Nanobody variants against endoribonuclease L-PSP

The target is endoribonuclease L-PSP from Actinomycetes: MTVTTKTAVRTTNAPQPAGPYSQGIEANGFFYTAGFGPQNPATGAVADDVAEQTRQVLRNVQAVLAERGLTMDDCVKTTVHLADLADFAEFNEAYKEFFSEPYPVRTTVGSQLANILVEIDVVAALPDGK

The starting nanobody, numbered sequentially like the target, is: EVQLLESGGGEVQPGGSLRLSCAASGFTVSNSNMSWYRQAPGKQREWVSIIMPSGVAFLAESVKGRFTISRDNAKNTLYLQMSSLRAEDTAVYYCARISISKSSGFKSRRRIYWGQGTLVTVKP

In silico complex, binder last:
């Protein structure tokens, strides 16, 4: 018998959804996050520079992962949207503060983003029950 | 050998406070992802809080604003400060270390080390 369960995750430690989406979804041994921008979840504030925006985005992702006891080391894939690909090097320096080998696979693309410089979503592997 | 020894549990009235401690040995608390979990009778173990090596900390929604996680690096000890306690907080509280071991940069193994737990009872 095969049963597929989809379980949503919600936390006030990350920005609240601005539309019909969940912050996190657990299904089939994986955990998926929404794309998060760099808003501080308490104040809505956005830093001026891409490095600090990247750190805040990744803290928002961390907060959602923590609801299932996950850390950034559980990530298998990240998808990164940059408003300007010229920011890649500065983004990448901040990004690497949050990950260690083996790194998740990554796609980085330029995207039209509304008044923010970076948005990231991740997929994490849920631990097996051994 | 990694060991985690919880203490500080006990009985408390609603609205009361307790501070749980987790003395660690065999590793350095400040270099690890450290968590608290809890398990009420007949329920699954649930995540309560985490503090990461960077010092970034998160609390589960059910305890946010009431609990605080911290650590004392000199004592190699993790803490959970609990306040405004409620009946639903009654549980055995476990200290946990999330460890990632790596081989050649191509493999990693995730393991959770658990303490024995300390019982918190909030009287009705």
């Amino acid at each position: 018998m095969t049963v597929t369960t989809k379980t949503a995750v919600r936390t006030t430690n990350a920005p609240q959804p601005a539309g019909p989406y969940s912050q996190g979804i657990e299904a089939n041994g994986f955990f998926y996050t929404a794309g998060f921008g760099p808003q501080n979840p308490a104040t809505g504030a956005v830093a001026d520079d891409v490095a600090e925006q990247t750190r805040q985005v990744l803290r928002n992702v961390q907060a959602v992962l923590a609801e299932r006891g996950l850390t950034m080391d559980d990530c298998v894939k990240t998808t990164v949207h940059l408003a300007d690909l010229a920011d890649f090097a500065e983004f990448n320096e901040a990004y690497k503060e949050f990950f260690s080998e083996p790194y998740p696979v990554r796609t980085t693309v330029g995207s039209q983003l509304a008044n923010i410089l970076v948005e990231i979503d991740v997929v994490a592997a849920l631990p097996d029950g051994k | 050998e990694v060991q985690l020894l919880e203490s500080g549990g006990g009985e408390v009235q609603p609205g009361g406070s307790l501070r749980l401690s987790c003395a660690a040995s065999g590793f350095t608390v400040s270099n690890s992802n450290m968590s608290w979990y809890r398990q009420a009778p007949g329920k699954q173990r649930e995540w309560v809080s985490i503090i990461m090596p960077s010092g970034v900390a998160f609390l589960a929604e059910s305890v946010k604003g009431r609990f605080t996680i911290s650590r004392d690096n000199a004592k190699n000890t993790l803490y959970l400060q609990m306040s405004s306690l409620r009946a639903e907080d009654t549980a055995v509280y476990y200290c946990a270390r999330i460890s990632i071991s790596k081989s050649s940069g191509f493999k990693s193994r995730r393991r959770i080390y658990w303490g024995q737990g300390t019982l918190v009872t909030v009287k009705p």

Every structure and binding outcome here comes from computation, and none from measurement.

Q: Round 1 makes N33Y/R111K in the binder. N33 in CDR1 rests against target T71, while R111 in CDR3 has no lasting contact. Could you tell me whether the variant loses or gains affinity relative to the start?

A: It gains predicted affinity, and both edits carry forward. Y33 still meets target T71, K111 has no steady partner, and binder K64 stops packing against target N13. The ring may cover the threonine more fully, but neither edit is tested alone.

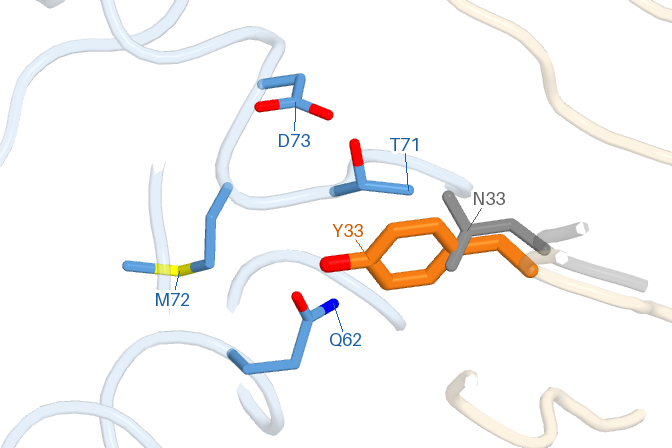
N33Y near target Q62, T71, M72 and D73, with the old side chain gray, the new one orange and target residues blue. These views use one predicted model apiece and draw its polar contacts as dashes; the text follows the consensus of the predictions, so the two can differ.

Q: In round 2, binder Y33 lies against target T71, and S108 in CDR3 against target P102. Is Y33K/S108Y beneficial, detrimental or neutral?

A: Strongly detrimental in the prediction, with no reliable placement of the binder. Lysine may bring an unpartnered charge to the interface, or tyrosine may be too large for the space beside the proline.

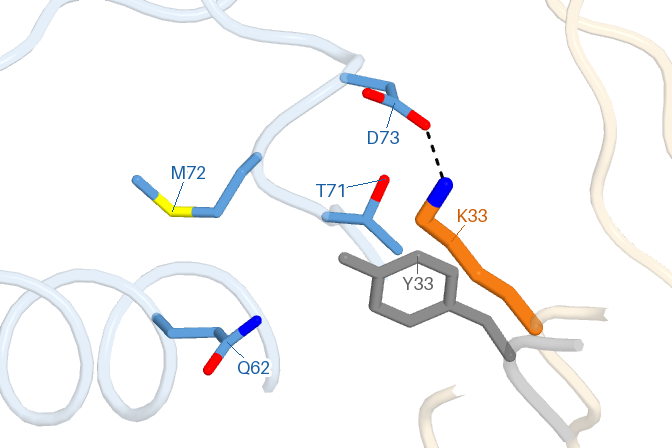
Y33K beside target Q62, T71, M72 and D73.

Q: Round 3 edits CDR3, where I98 contacts target T71 and F106 grazes target P102. Does I98S/F106Y sacrifice binding strength?

A: Yes, a great deal of predicted strength is lost, and the bound arrangement becomes uncertain. Small, polar serine probably cannot replace isoleucine's packing, though F106Y may contribute.

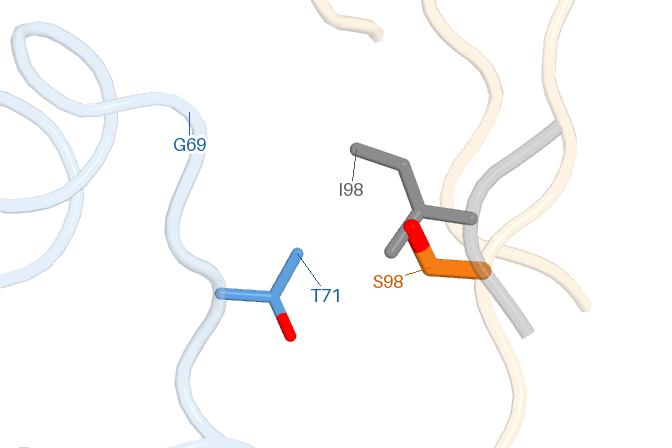
I98S with target G69 and T71.

Q: V56 in CDR2 leans on target R59, and binder I98 on target T71. Would you expect V56I/I98V, in round 4, to loosen the binder's hold?

A: Yes, the modelled hold loosens sharply, leaving no dependable contacts to inspect. One edit adds a carbon and the other removes one, which suggests that exact shape matters at one or both sites.

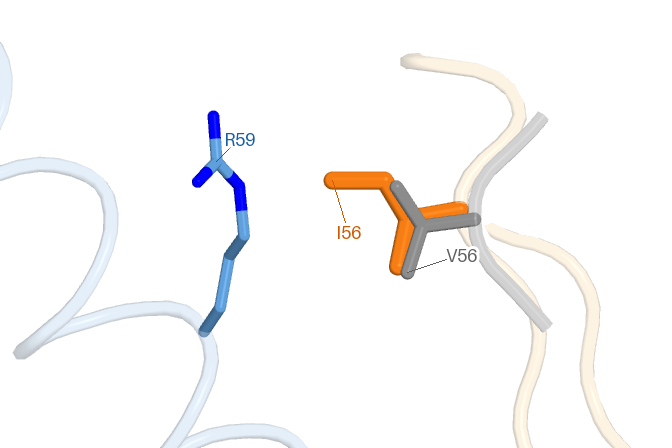
V56I next to target R59.

Q: Round 5 changes M52 in CDR2, which lies against target Q62, and K107 in CDR3, which brushes target P102. Does M52D/K107T make this a better binder?

A: Yes, it is predicted to, and this becomes the best design so far. D52 hydrogen-bonds to target Q62, while T107 remains peripheral. A short hydrogen-bond acceptor plausibly suits the glutamine amide better than methionine does, although removing the lysine could also help.

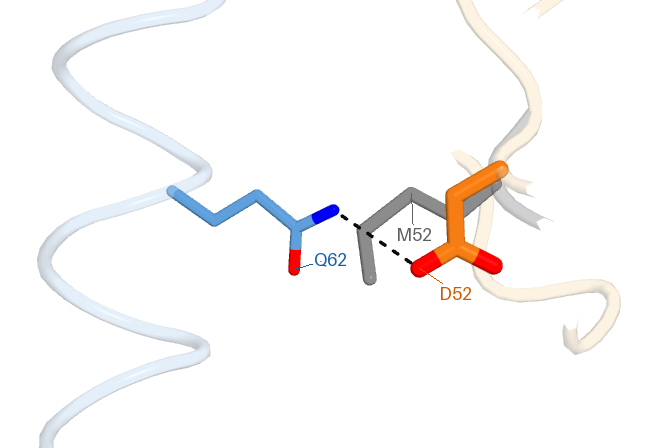
M52D alongside target Q62.

Q: F58 in CDR2 covers target N13, Q62, A63 and A66. R110 in CDR3 forms a salt bridge with target D74, hydrogen-bonds to the backbone of target G69 and touches target P127. Does round 6, F58H/R110Y, compromise recognition?

A: Yes, predicted recognition suffers severely, and no convincing complex emerges. Tyrosine cannot keep the salt bridge, and histidine offers the alanines a smaller, more polar ring. Either could explain the loss.

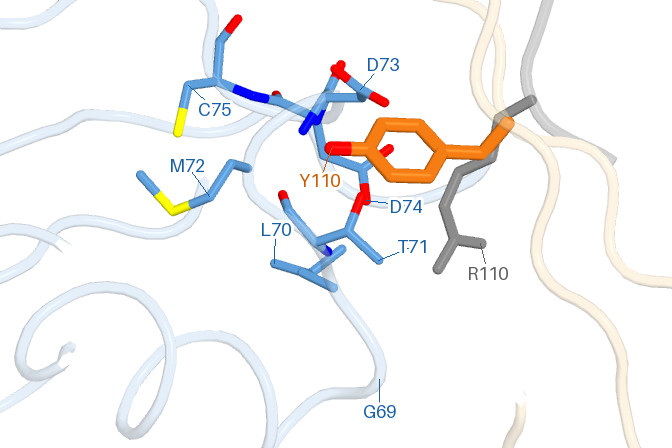
R110Y, laid onto the earlier design's pose, with target G69 through C75.

Q: Round 7 makes F58Y/I112Y. Binder F58 sits on target N13 and the helix bearing Q62, A63 and A66, while I112 in CDR3 has no steady partner. Is affinity lost or gained relative to the best design so far?

A: Much of the predicted affinity is lost, and the binder's position is unresolved. The added hydroxyl at 58 may fit poorly, or the ring at 112 may disturb CDR3.

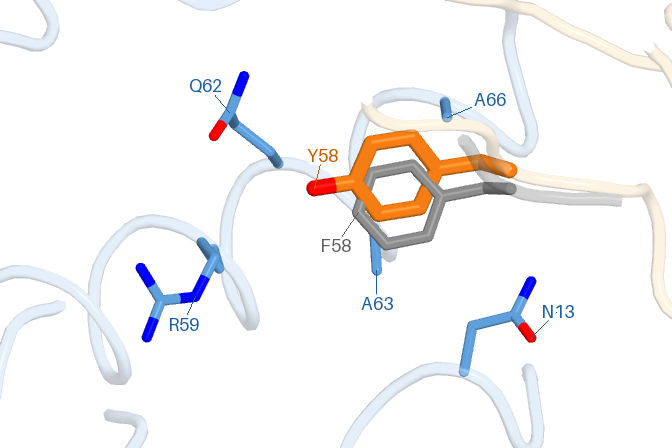
F58Y among target N13, R59, Q62, A63 and A66.

Q: In round 8, L59 in CDR2 hydrogen-bonds through its backbone to target N13, and binder F106 skims target P102. Which label fits L59Y/F106I: beneficial, detrimental or neutral?

A: Detrimental, as computed. Y59 keeps the backbone bond, which needs no particular side chain, and I106 keeps the glancing touch. The contacts do not explain the decline.

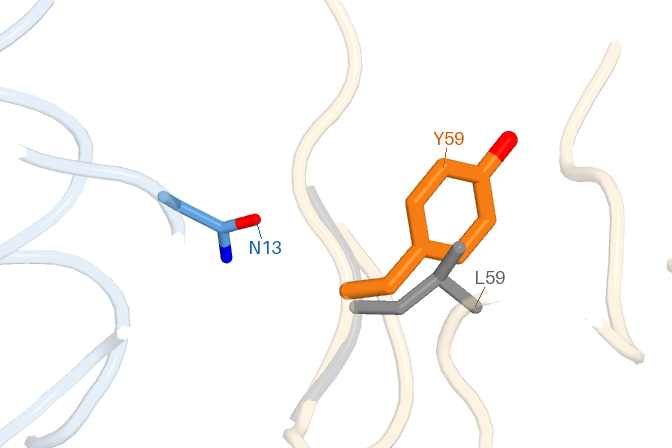
L59Y beside target N13.

Q: Round 9 replaces binder I98, which rests on target T71, and binder F106, at the edge of target P102. Does I98H/F106G cost binding strength?

A: Yes, predicted strength falls, although both contacts persist. Histidine may match the threonine less well than isoleucine does, or glycine may make the loop too flexible.

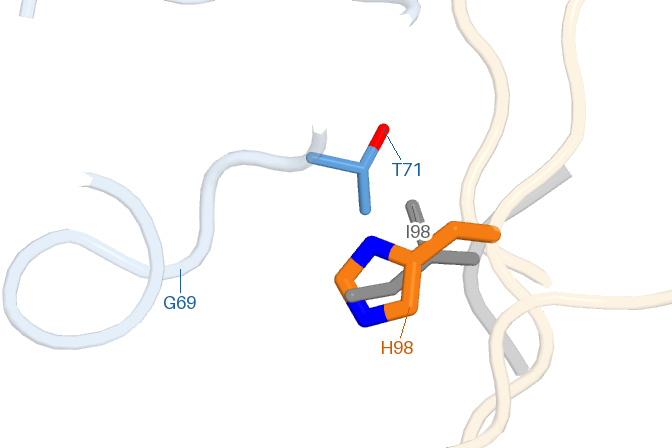
I98H near target G69 and T71.

Q: Round 10 makes F58Y/T107S. Binder F58 spans target N13, Q62, A63 and A66, and binder T107 just reaches target P102. Would you expect a looser hold?

A: Yes, the modelled hold loosens. Y58 gains hydrogen bonds to target Q62 and the backbone of target R59, but loses target A66. Those bonds may not repay the lost nonpolar packing. The drop is milder than in round 7, hinting that I112Y does harm of its own there.

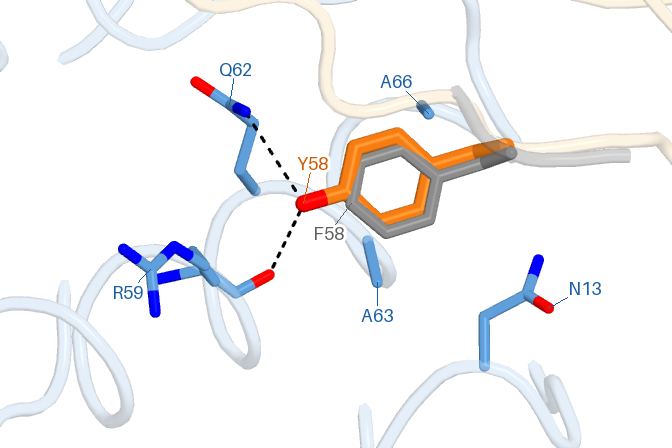
F58Y with target N13, R59, Q62, A63 and A66.

Q: Binder D52 hydrogen-bonds to target Q62, and G105 in CDR3 lightly touches target E101 and P102. Does D52H/G105R, in round 11, give a better binder?

A: No, a worse one by prediction. H52 meets target Q62 without the hydrogen bond, R105 stays marginal, and binder I98 loses contact with target T71. This fits a useful role for the aspartate's bond, though replacing glycine could also reshape CDR3.

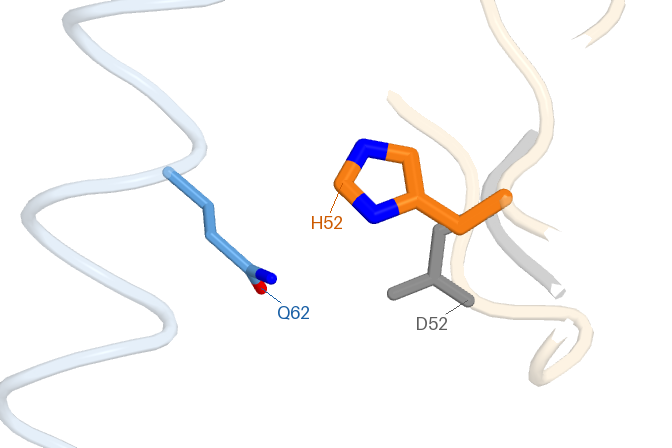
D52H next to target Q62.

Q: Round 12 changes binder L59, whose backbone bonds to target N13, and binder T107, which grazes target P102. Does L59Y/T107R compromise recognition?

A: Yes, predicted recognition weakens, and the unchanged contacts offer no explanation. L59Y is shared with round 8, making it a suspect, but it is never tested alone.

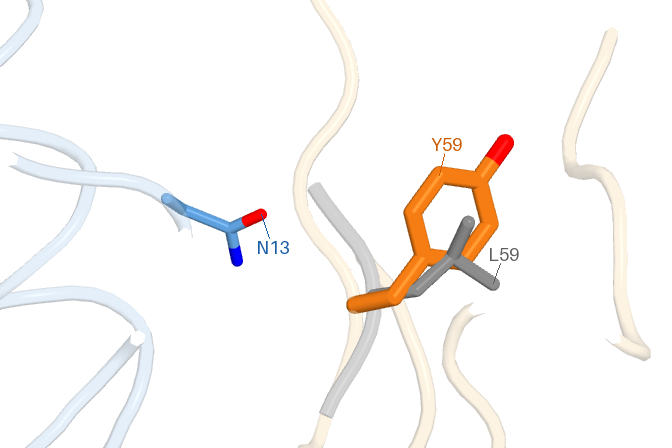
L59Y with target N13.

Q: Round 13 makes Y33Q/R110Q. Binder Y33 touches target T71, and binder R110 engages target G69, D74 and P127. Could you say whether affinity rises or falls?

A: Predicted affinity falls steeply, with no trustworthy bound structure. Glutamine is shorter than arginine and uncharged, so losing the salt bridge is a likely cause, perhaps compounded by the edit at 33.

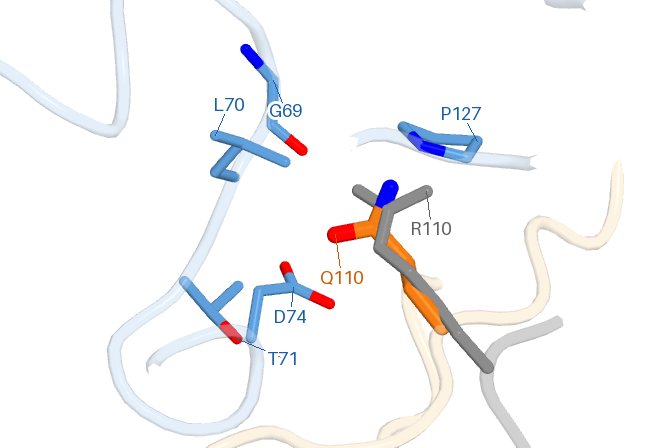
R110Q, laid onto the earlier design's pose, with target G69, L70, T71, D74 and P127.

Q: In round 14, I50 in CDR2 scarcely reaches target A66 and T71, while K102 in CDR3 lies against target E101. Is I50F/K102N beneficial, detrimental or neutral?

A: Detrimental in the prediction. F50 presses against target Q62, A66 and T71, and N102 bonds to the backbone of target E101, but binder D52 loses its hydrogen bond to target Q62. The larger ring may crowd that pair, and losing lysine's charge near an acidic patch may also hurt.

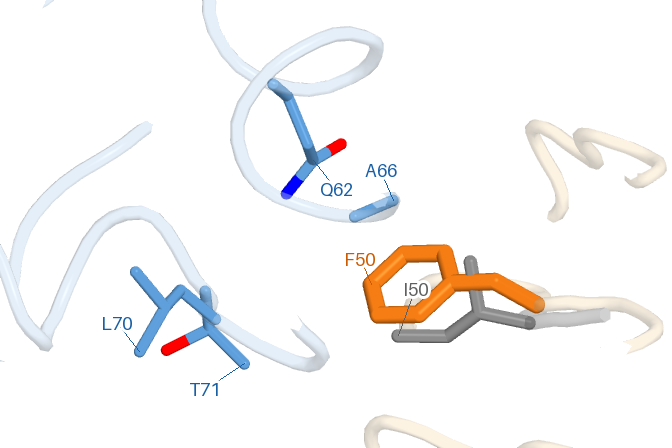
I50F among target Q62, A66, L70 and T71.

Q: Round 15 alters binder D52, hydrogen-bonded to target Q62, and binder S108, nestled against target P102. Does D52Q/S108V sacrifice binding strength?

A: Yes, computed strength drops greatly, and the binder cannot be placed with confidence. Glutamine may be too long for the bond at 52, or branched valine may crowd the proline.

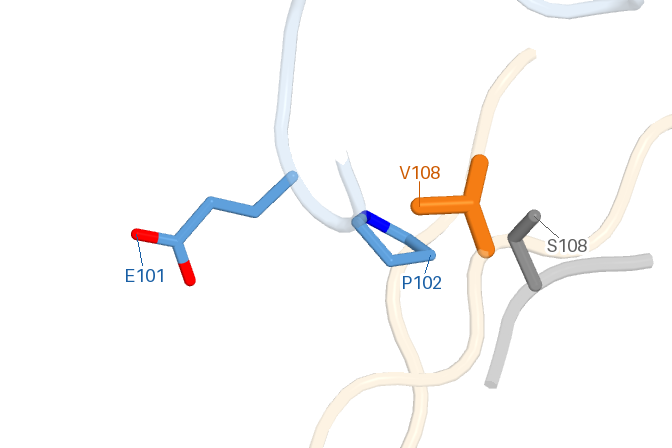
S108V beside target E101 and P102.

Q: Binder Y33 rests on target T71, and I100 in CDR3 on target D73. Would you expect Y33N/I100Y, in round 16, to loosen the hold?

A: No, the modelled hold tightens greatly, and both edits carry forward. N33 still meets target T71. Y100 lies across target T71, D73 and D74, hydrogen-bonding to T71 and D74. Binder K102 gains a bond to the backbone of target E101, while binder R110 packs less but keeps its salt bridge. A broad ring with a hydroxyl probably suits this polar patch better than isoleucine does, and the smaller residue at 33 may leave it room.

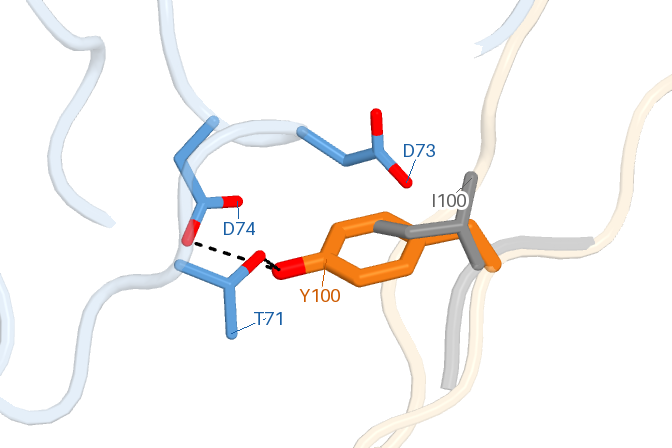
I100Y with target T71, D73 and D74.

Q: Round 17 changes binder N33, against target T71, and binder R110, which links to target G69 and D74. Does N33T/R110Y make a better binder?

A: No, it is predicted to be far worse, with no credible bound arrangement. As in rounds 6 and 13, removing the arginine is the likely cause, though a second edit accompanies it each time.

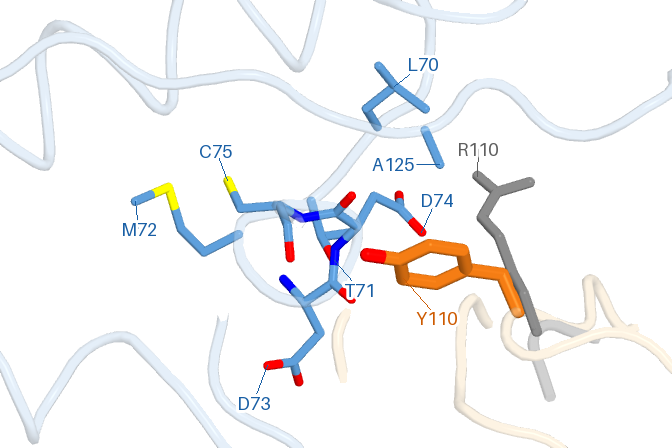
R110Y, laid onto the earlier design's pose, with target L70 through C75 and A125.

Q: Neither K111 nor I112 in CDR3 makes lasting contact with the target. Does round 18, K111E/I112Y, compromise recognition?

A: Yes, predicted recognition deteriorates sharply. E111 has no steady partner, and Y112 only brushes target G69 and P127. Binder R110 regains packing with target D74 and P127, but binder V56 and Y100 stop packing against target R59 and T71, respectively. The bulky ring may shift the loop, and a negative charge may be unwelcome near the target's aspartates.

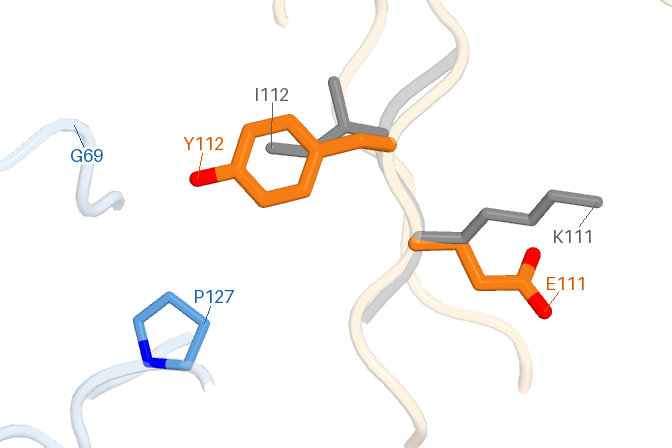
K111E/I112Y with target G69 and P127.

The best design overall comes from round 16 and is predicted to bind far better than the start. With position 33 back to asparagine, it carries M52D/I100Y/K107T/R111K: EVQLLESGGGEVQPGGSLRLSCAASGFTVSNSNMSWYRQAPGKQREWVSIIDPSGVAFLAESVKGRFTISRDNAKNTLYLQMSSLRAEDTAVYYCARISYSKSSGFTSRRKIYWGQGTLVTVKP

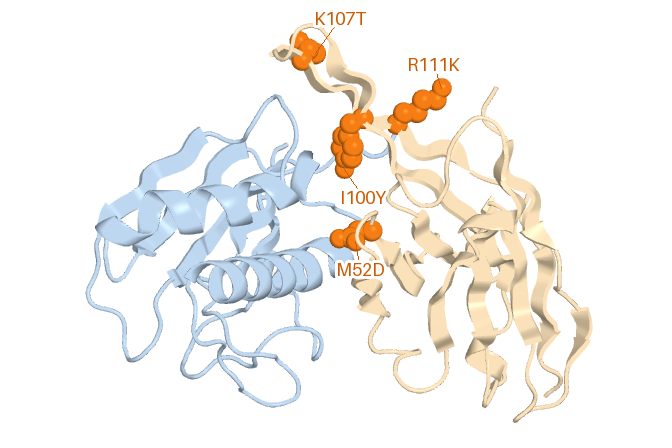
The final complex, with the target pale blue, the binder pale orange and side chains that differ from the start as orange spheres.

Against the target's stretch from G69 to D74, the predictions favor a CDR3 that combines packing, hydrogen bonds and positive charge. Binder I98 supplies a nonpolar surface for target T71, and binder Y100 a ring that also donates or accepts hydrogen bonds. Binder K102 and R110 pair with target D73 and D74, respectively. Compact binder residues N33 and S108 fit beside target T71 and P102.

Along the target's helix from R59 to E67, they favor nonpolar packing from binder W47, V56 and F58, plus a short acceptor, binder D52, for target Q62. Framework E61 and K64 and the backbone of binder L59 hydrogen-bond to the target loop at T12 and N13, although no framework position is varied.

Since the edits come in pairs, the cautions are inferences. The predictions favor keeping the binder's charge at 110, its phenylalanine at 58 and its isoleucine at 98, while avoiding extra bulk at 50, 59, 108 and 112 and an acidic residue at 111. Added contacts tend not to improve predicted binding when they come at the cost of the existing fit along the helix.